The target is a peptidase S9 prolyl oligopeptidase catalytic domain-containing protein.

Target sequence: MNARIPVVLAVVLTSALPLGARAAEPKPFPGPATKWQGFPKHDFKVGELEATVVVPEKALPGRPWVWRGEFFGAFADADVALVKAGWHLAYLKVPDLFGAPKAVKKWEAFYDAMVKDYGMHPKPGLIGLSRGGLYCMNWAAAHPDRTLAVYLDNAVCDFKSWPGGALKKLGASKSGSEAEWKKMLAAYEFKNDEEAIAYKLNPVDNLAPVAKAKLPLLLVYGDKDLAVPHVENSELLYNRYKALGGPGEQIVKPGQDHHPHGLKDVTPVVKFFTAALESKK

Starting minibinder sequence: SEKEFQELYKYVMKEVGKMKTIKEIQKFLEKLVYKYAKESKALDPDDPIFLLNKVIDEVVEELMKNAKSEKEKEELNELFFRLQSAIEKAESIN

Predicted structure:
Amino acid sequence: MNARIPVVLAVVLTSALPLGARAAEPKPFPGPATKWQGFPKHDFKVGELEATVVVPEKALPGRPWVWRGEFFGAFADADVALVKAGWHLAYLKVPDLFGAPKAVKKWEAFYDAMVKDYGMHPKPGLIGLSRGGLYCMNWAAAHPDRTLAVYLDNAVCDFKSWPGGALKKLGASKSGSEAEWKKMLAAYEFKNDEEAIAYKLNPVDNLAPVAKAKLPLLLVYGDKDLAVPHVENSELLYNRYKALGGPGEQIVKPGQDHHPHGLKDVTPVVKFFTAALESKK
Amino acid sequence: SEKEFQELYKYVMKEVGKMKTIKEIQKFLEKLVYKYAKESKALDPDDPIFLLNKVIDEVVEELMKNAKSEKEKEELNELFFRLQSAIEKAESIN
Repeated sequence: MNARIPVVLAVVLTSALPLGARAAEPKPFPGPATKWQGFPKHDFKVGELEATVVVPEKALPGRPWVWRGEFFGAFADADVALVKAGWHLAYLKVPDLFGAPKAVKKWEAFYDAMVKDYGMHPKPGLIGLSRGGLYCMNWAAAHPDRTLAVYLDNAVCDFKSWPGGALKKLGASKSGSEAEWKKMLAAYEFKNDEEAIAYKLNPVDNLAPVAKAKLPLLLVYGDKDLAVPHVENSELLYNRYKALGGPGEQIVKPGQDHHPHGLKDVTPVVKFFTAALESKK
Repeated sequence: SEKEFQELYKYVMKEVGKMKTIKEIQKFLEKLVYKYAKESKALDPDDPIFLLNKVIDEVVEELMKNAKSEKEKEELNELFFRLQSAIEKAESIN
């Protein structure tokens, strides 16, 4: 650039430079901020969607961000540690959609705003607790080129396991309810149970695009989780991911049920995302 | 703060300990959620709903440890989902 056409570029740039150079400025996040663990928290709308962004004191280069699937603020020690380490933390308020296609579509609108309007890194890290894992994995499968890495904790990886489980004679979980099953049917626009049972794109069935992209996957889970059994969810997902050559990690919490989520020491989660960022895959 | 967390945790566990059903616990905790969410919407609040959310995390963990049956554990997992839904609704911009 410099040595090739410095004079020609200078002449052309006196008339053309303003447009190209000016297009890069990100918007500030809207509104006055409240405080979240001492950090600015912005609550704002993207179209009709309600969003939350927590802003670090000093953003890491490239403005990396982590995106929570559901349950913003619950078991949030890793979230806080990431913000302290210079990550933005984001949440889109679209609960009870179980990672259905309409949820992924709403996530697409938010992703576009975050990257195009607010100048965030093009590959968010994803945080999925319990049924929030459906959002994270279904996003990663649909948009592996827009995903940095995925951290899951006691995550639902197949809605037939939960909220299906013993209620629907689809798995061992006894923590599903007819209300949660009905919400899942509505979210996916299934006409009946038979359509849900026939669905072939739950996370455990849809790892190929994630593995092809070599997305780092961290699975933290308890091996006595009665609500979201690990053998039907996290362990199955891990084993299938490794069989496809995916870079999977797991941390098993011996004797732990569905709660608490997360690790007492969150350092492995922060290191996981940091390593993914440094690799820039 | 840690002191505020411990005071709120102690209060919540004391009140929950008086209750006979998970539905009673749910109603009590939902009232607290809406109270603390209202405080969090005030200009320049310092994390009232985050504090309550952290207390809820620890309360559910303790109740799960002391659950006497698989049915009770199932109901406690449902309680968690309902409380997180309540927090989400209570913190709506609209």

None of these binders has been made or tested, so every structure and binding effect here is a prediction.

The first variant changes the binder's F to Q at position 81, and its predicted hold on the target loosens sharply. F81 rests against the target's F71 and W162, whereas the Q81 binder cannot be placed reliably. A polar amide is probably a poor substitute for a ring among these aromatic residues.

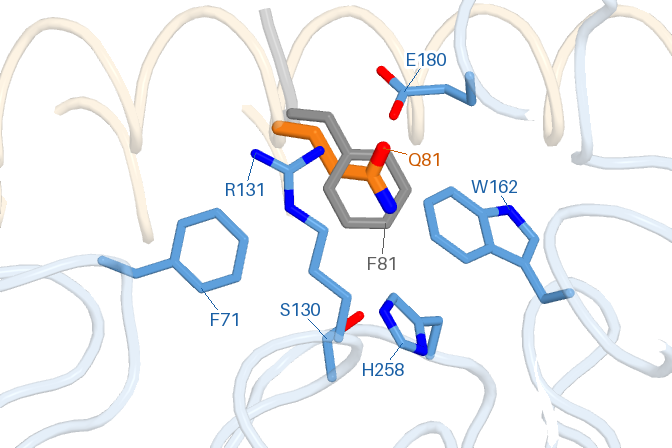
F to Q at position 81, overlaid on the earlier pose, with the old side chain gray, the new one orange and target residues including F71 and W162 blue. The close-ups each come from a single predicted structure, whose polar contacts are dashed; some don't hold up in repeat predictions, and the text doesn't count them.

Under F to W at position 80, predicted affinity goes far down. The binder's F80 sits among the target's F71, A74, F75 and H259. The variant has no dependable pose, so its contacts cannot explain why the larger ring fares badly in this design.

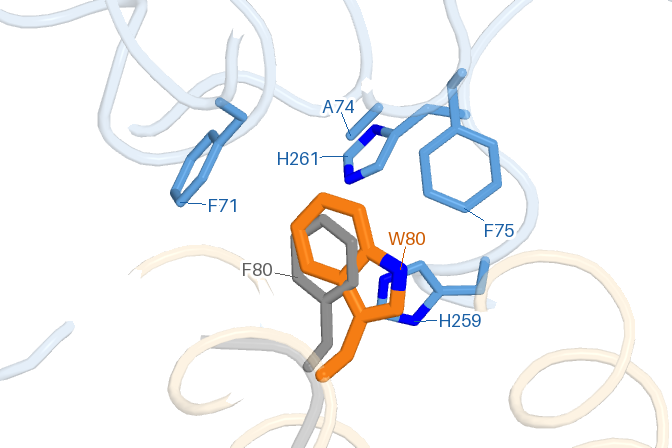
F to W at position 80, overlaid on the earlier pose, near target F71, F75 and H259.

The binder bearing I to E at position 93 is predicted to engage the target about as tightly as the starting design, which stays in place. I93, in the binder's tail, lies against the target's D43, F44, K45 and E50. E93 finds no lasting partner, suggesting that this packing adds little.

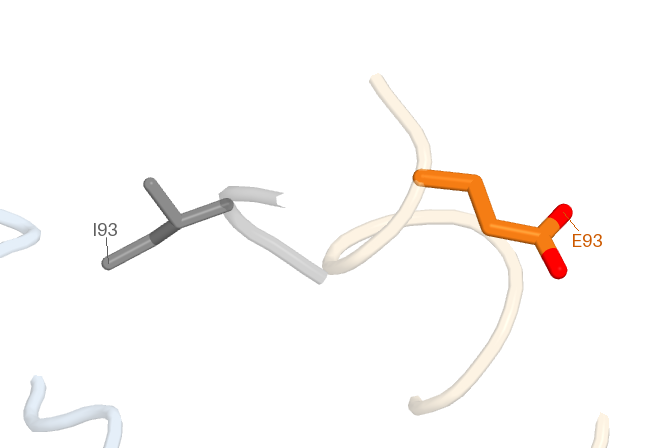
I to E at position 93, with the old binder overlaid on the new pose.

As for E to L at position 70, the modelled binder ends up binding better, and the change is kept. This residue in the fourth helix trades a salt bridge with the target's K174 for packing against it, while the binder's M64 meets the target's H259. Leucine may suit lysine's long hydrocarbon stem.

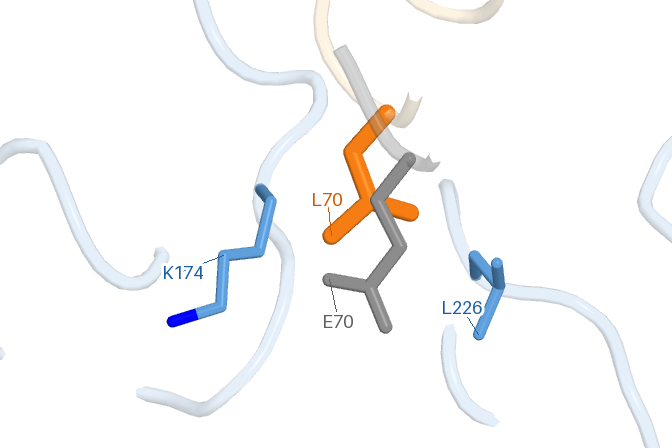
E to L at position 70, beside target K174 and L226.

With K to Q at position 41 and E to Q at position 74, the predicted hold tightens greatly, and both carry forward. Binder position 41 has no stable contact either way. Position 74 goes from touching the target's S175 to hydrogen bonding with W162 and packing against G176. That makes Q74 the likelier contributor, though neither change is tried alone.

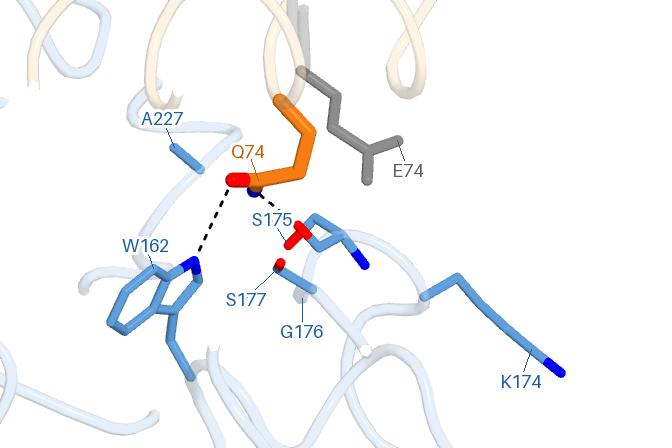
E to Q at position 74, near target W162, S175 and G176.

Under F to L at position 50, computed affinity drops steeply. F50, in the binder's third helix, nestles against the target's W36, Q37, A76 and V80. Leucine keeps W36 and Q37 and picks up G73, but misses A76 and V80. Being hydrophobic seems insufficient without the ring's shape and reach.

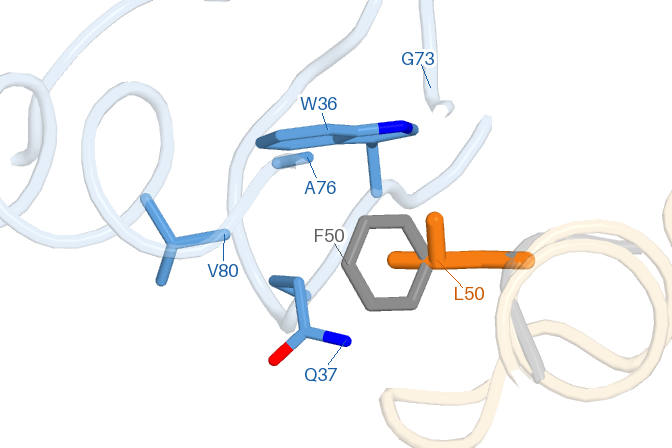
F to L at position 50, among target W36, Q37, G73, A76 and V80.

The binder bearing F to Y at position 50 and E to W at position 88 is predicted to engage far less tightly than the best design so far. One change adds a hydroxyl at a largely nonpolar patch, and the other replaces the hydrogen bond partner of the target's Y91. No reliable pose emerges, and either could be responsible.

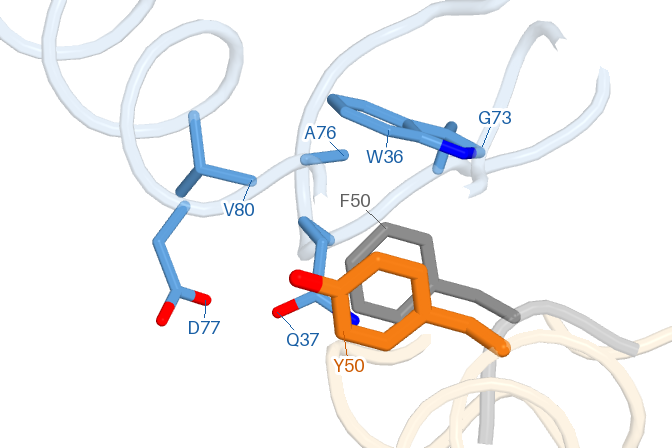
F to Y at position 50, near target W36, A76, D77 and V80.

As for F to W at position 50 with F to Q at position 81, the binder is expected to bind much worse. Phenylalanines that meet the target's W36 and F71, respectively, are replaced, and the pose becomes uncertain. Q81 was already damaging alone, so this says little about W50.

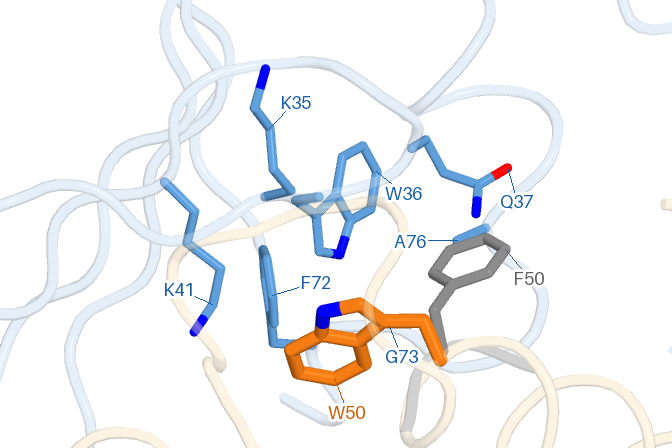
F to W at position 50, overlaid on the earlier pose, near target W36, Q37 and A76.

With E to Q at position 88, the modelled hold loosens greatly. The binder's E88 hydrogen bonds to the target's Y91 and lies against Y91 and P95, while Q88 only leans on K93. The side chains are similar in size, so the negative charge may matter beside that lysine.

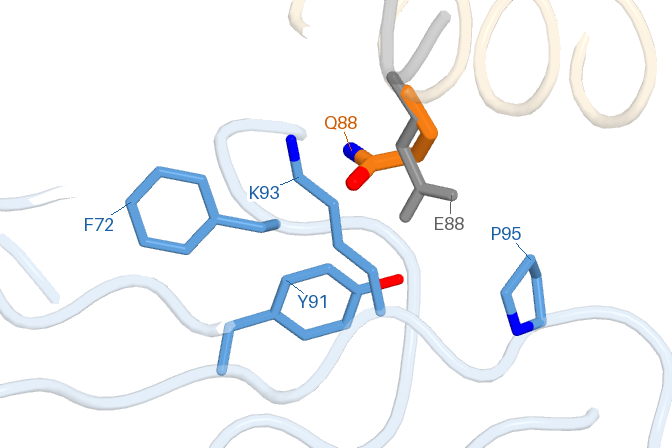
E to Q at position 88, near target Y91, K93 and P95.

Under E to Q at position 88 plus E to T at position 91, predicted affinity goes down. Here Q88 does hydrogen bond to the target's Y91, and T91 bonds to K93, previously held by the backbone of the binder's E91. The loss is milder than with Q88 alone, so T91 appears to compensate in part.

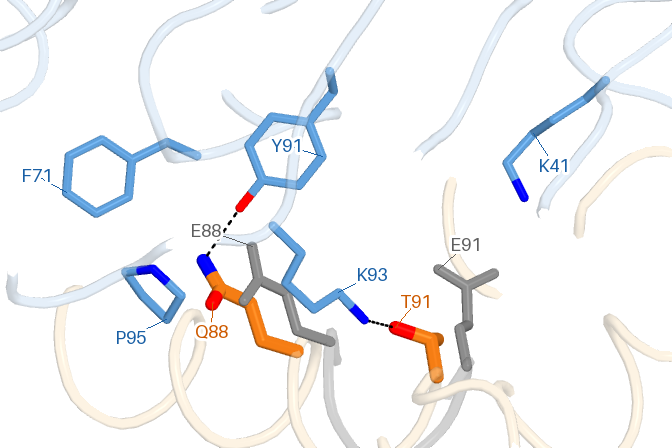
E to Q at position 88 and E to T at position 91, near target Y91, K93 and P95.

The binder bearing P to N at position 45 is predicted to engage more tightly than the best design so far, and replaces it. The loop proline only grazes the target's K35 and G38. Asparagine settles against K35, and the binder's D44 and D46 both gain backbone-to-backbone hydrogen bonds with that lysine. Removing proline's rigid ring probably lets the loop line up with the target's strand.

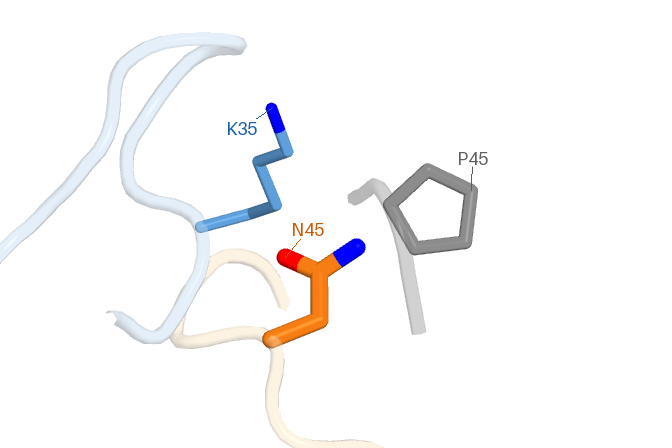
P to N at position 45, beside target K35, with the old binder overlaid on the new pose.

As for D to P at position 47 with K to R at position 54, predicted binding ends up far worse. P47 touches the target's K35 but lacks D47's hydrogen bonds to Q37, and the backbone bonds to K35 vanish. R54 gives up a salt bridge with the target's D77 and merely brushes Q37. Either change could account for the loss.

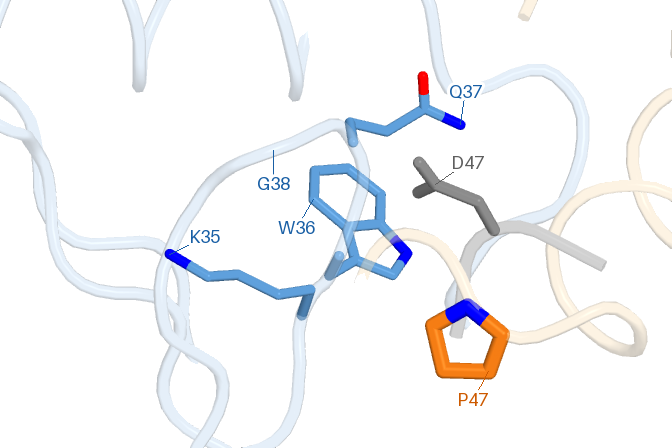
D to P at position 47, near target K35, W36 and Q37.

With Q to Y at position 84, the computed hold loosens. The side chain moves from the target's F71 to A74 and F75, while the binder's D57 loses contact with A74 and its Q74 loses the bond to W162. The bulky ring may disturb its neighbours' fit.

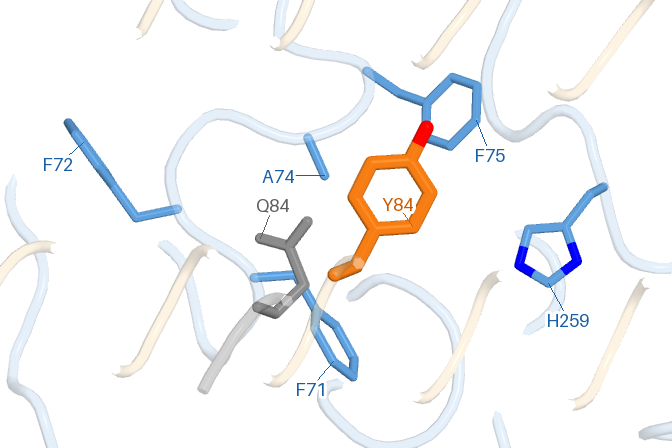
Q to Y at position 84, near target F71, A74 and F75.

Under F to W at position 80, now made on the best design so far, predicted affinity holds steady, and F80 stays. Tryptophan meets the same target residues: F71, A74, F75 and H259. The change was very costly in the starting design, so the contacts gained since may help the binder tolerate it.

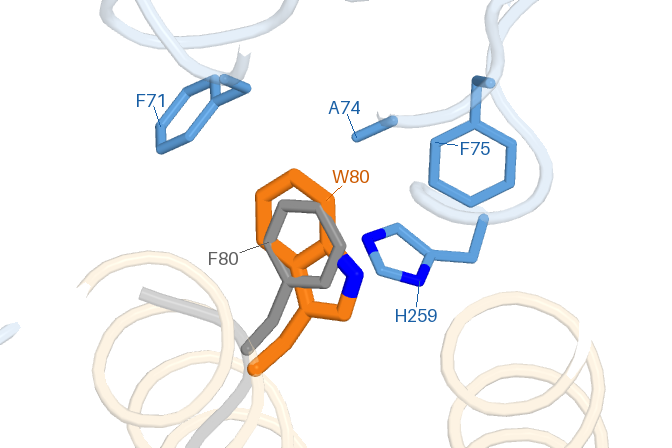
F to W at position 80, among target F71, A74, F75 and H259.

The binder bearing F to G at position 80 is expected to engage less tightly than the best design so far. With no side chain, glycine keeps only a faint contact with the target's H259, and the pose shifts. The ring probably helps seat the binder by filling this aromatic patch.

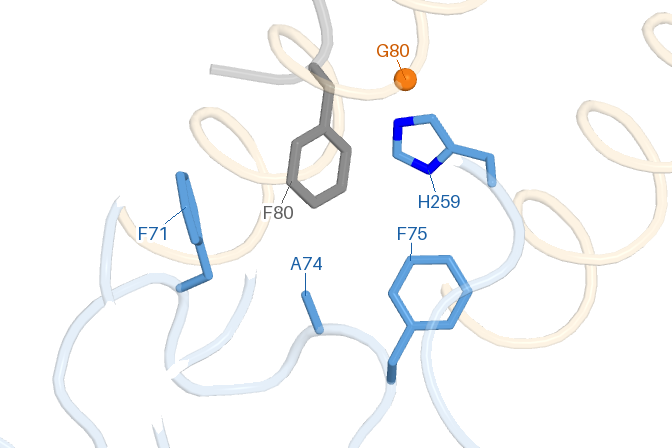
F to G at position 80, among target F71, A74, F75 and H259.

As for D to S at position 46 with E to T at position 61, the modelled binder ends up binding better, and both are kept. S46 retains the backbone bond to the target's K35 and packs against W36. It gives up a salt bridge with the target's K41, but also removes a negative charge near D43, which may relieve repulsion. T61 touches the target's H259 and P260 just as E61 did. Neither change can be credited separately.

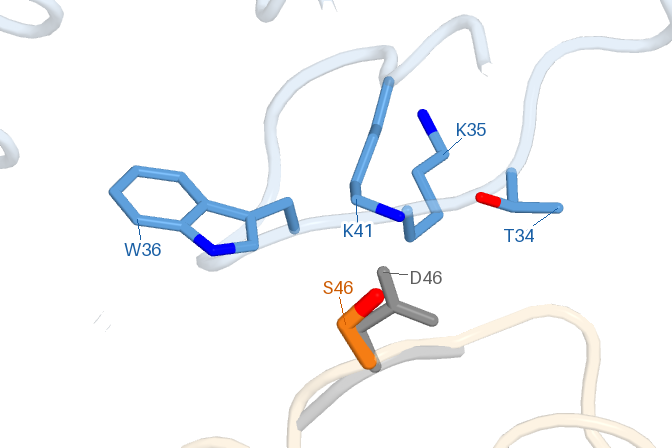
D to S at position 46, near target T34, K35, W36 and K41.

With E to H at position 91, the predicted hold is essentially unchanged, so E91 stays. Histidine swaps a backbone hydrogen bond to the target's K93 for a hydrogen bond and packing with D43, apparently an even trade.

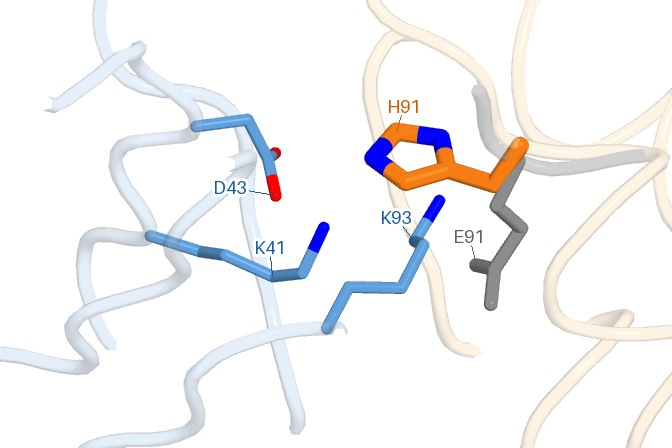
E to H at position 91, near target K41, D43 and K93.

The best design overall carries Q41, N45, S46, T61, L70 and Q74, and is predicted to bind far better than the start, with a confidently modelled interface.

Final sequence: SEKEFQELYKYVMKEVGKMKTIKEIQKFLEKLVYKYAKESQALDNSDPIFLLNKVIDEVVTELMKNAKSLKEKQELNELFFRLQSAIEKAESIN

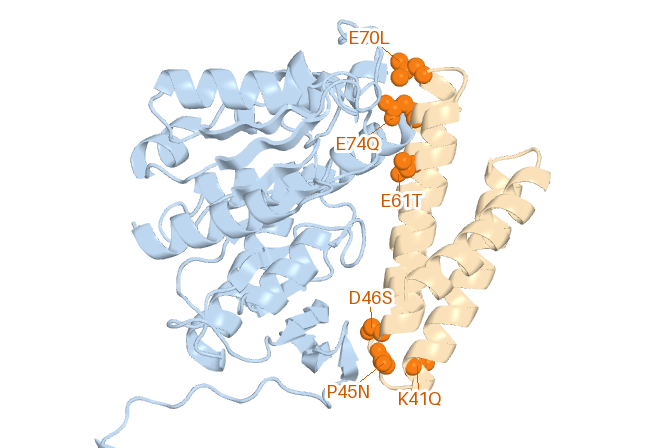
The final complex, with the target pale blue, the binder pale orange and side chains that differ from the start as orange spheres.

For this target, the predictions favor a binder anchored by phenylalanines: F50 against the target's W36, A76 and V80, F80 against F71, F75 and H259, and F81 against F71 and W162. They disfavor leucine at 50, glycine at 80 and glutamine at 81. Extra bulk is no sure gain, since tyrosine at 84 ranks worse and tryptophan at 80 is neutral at best.

Around those anchors, the predictions favor glutamate at binder position 88, facing the target's Y91, and leucine at 70. On the evidence of paired changes, they also favor neutral polar residues at 46, 61 and 74. The binder's stretch from 44 to 47 does best when it can hydrogen bond to the target's K35 and Q37, which argues against proline at 45 and probably 47. Binder positions 91 and 93 appear more forgiving.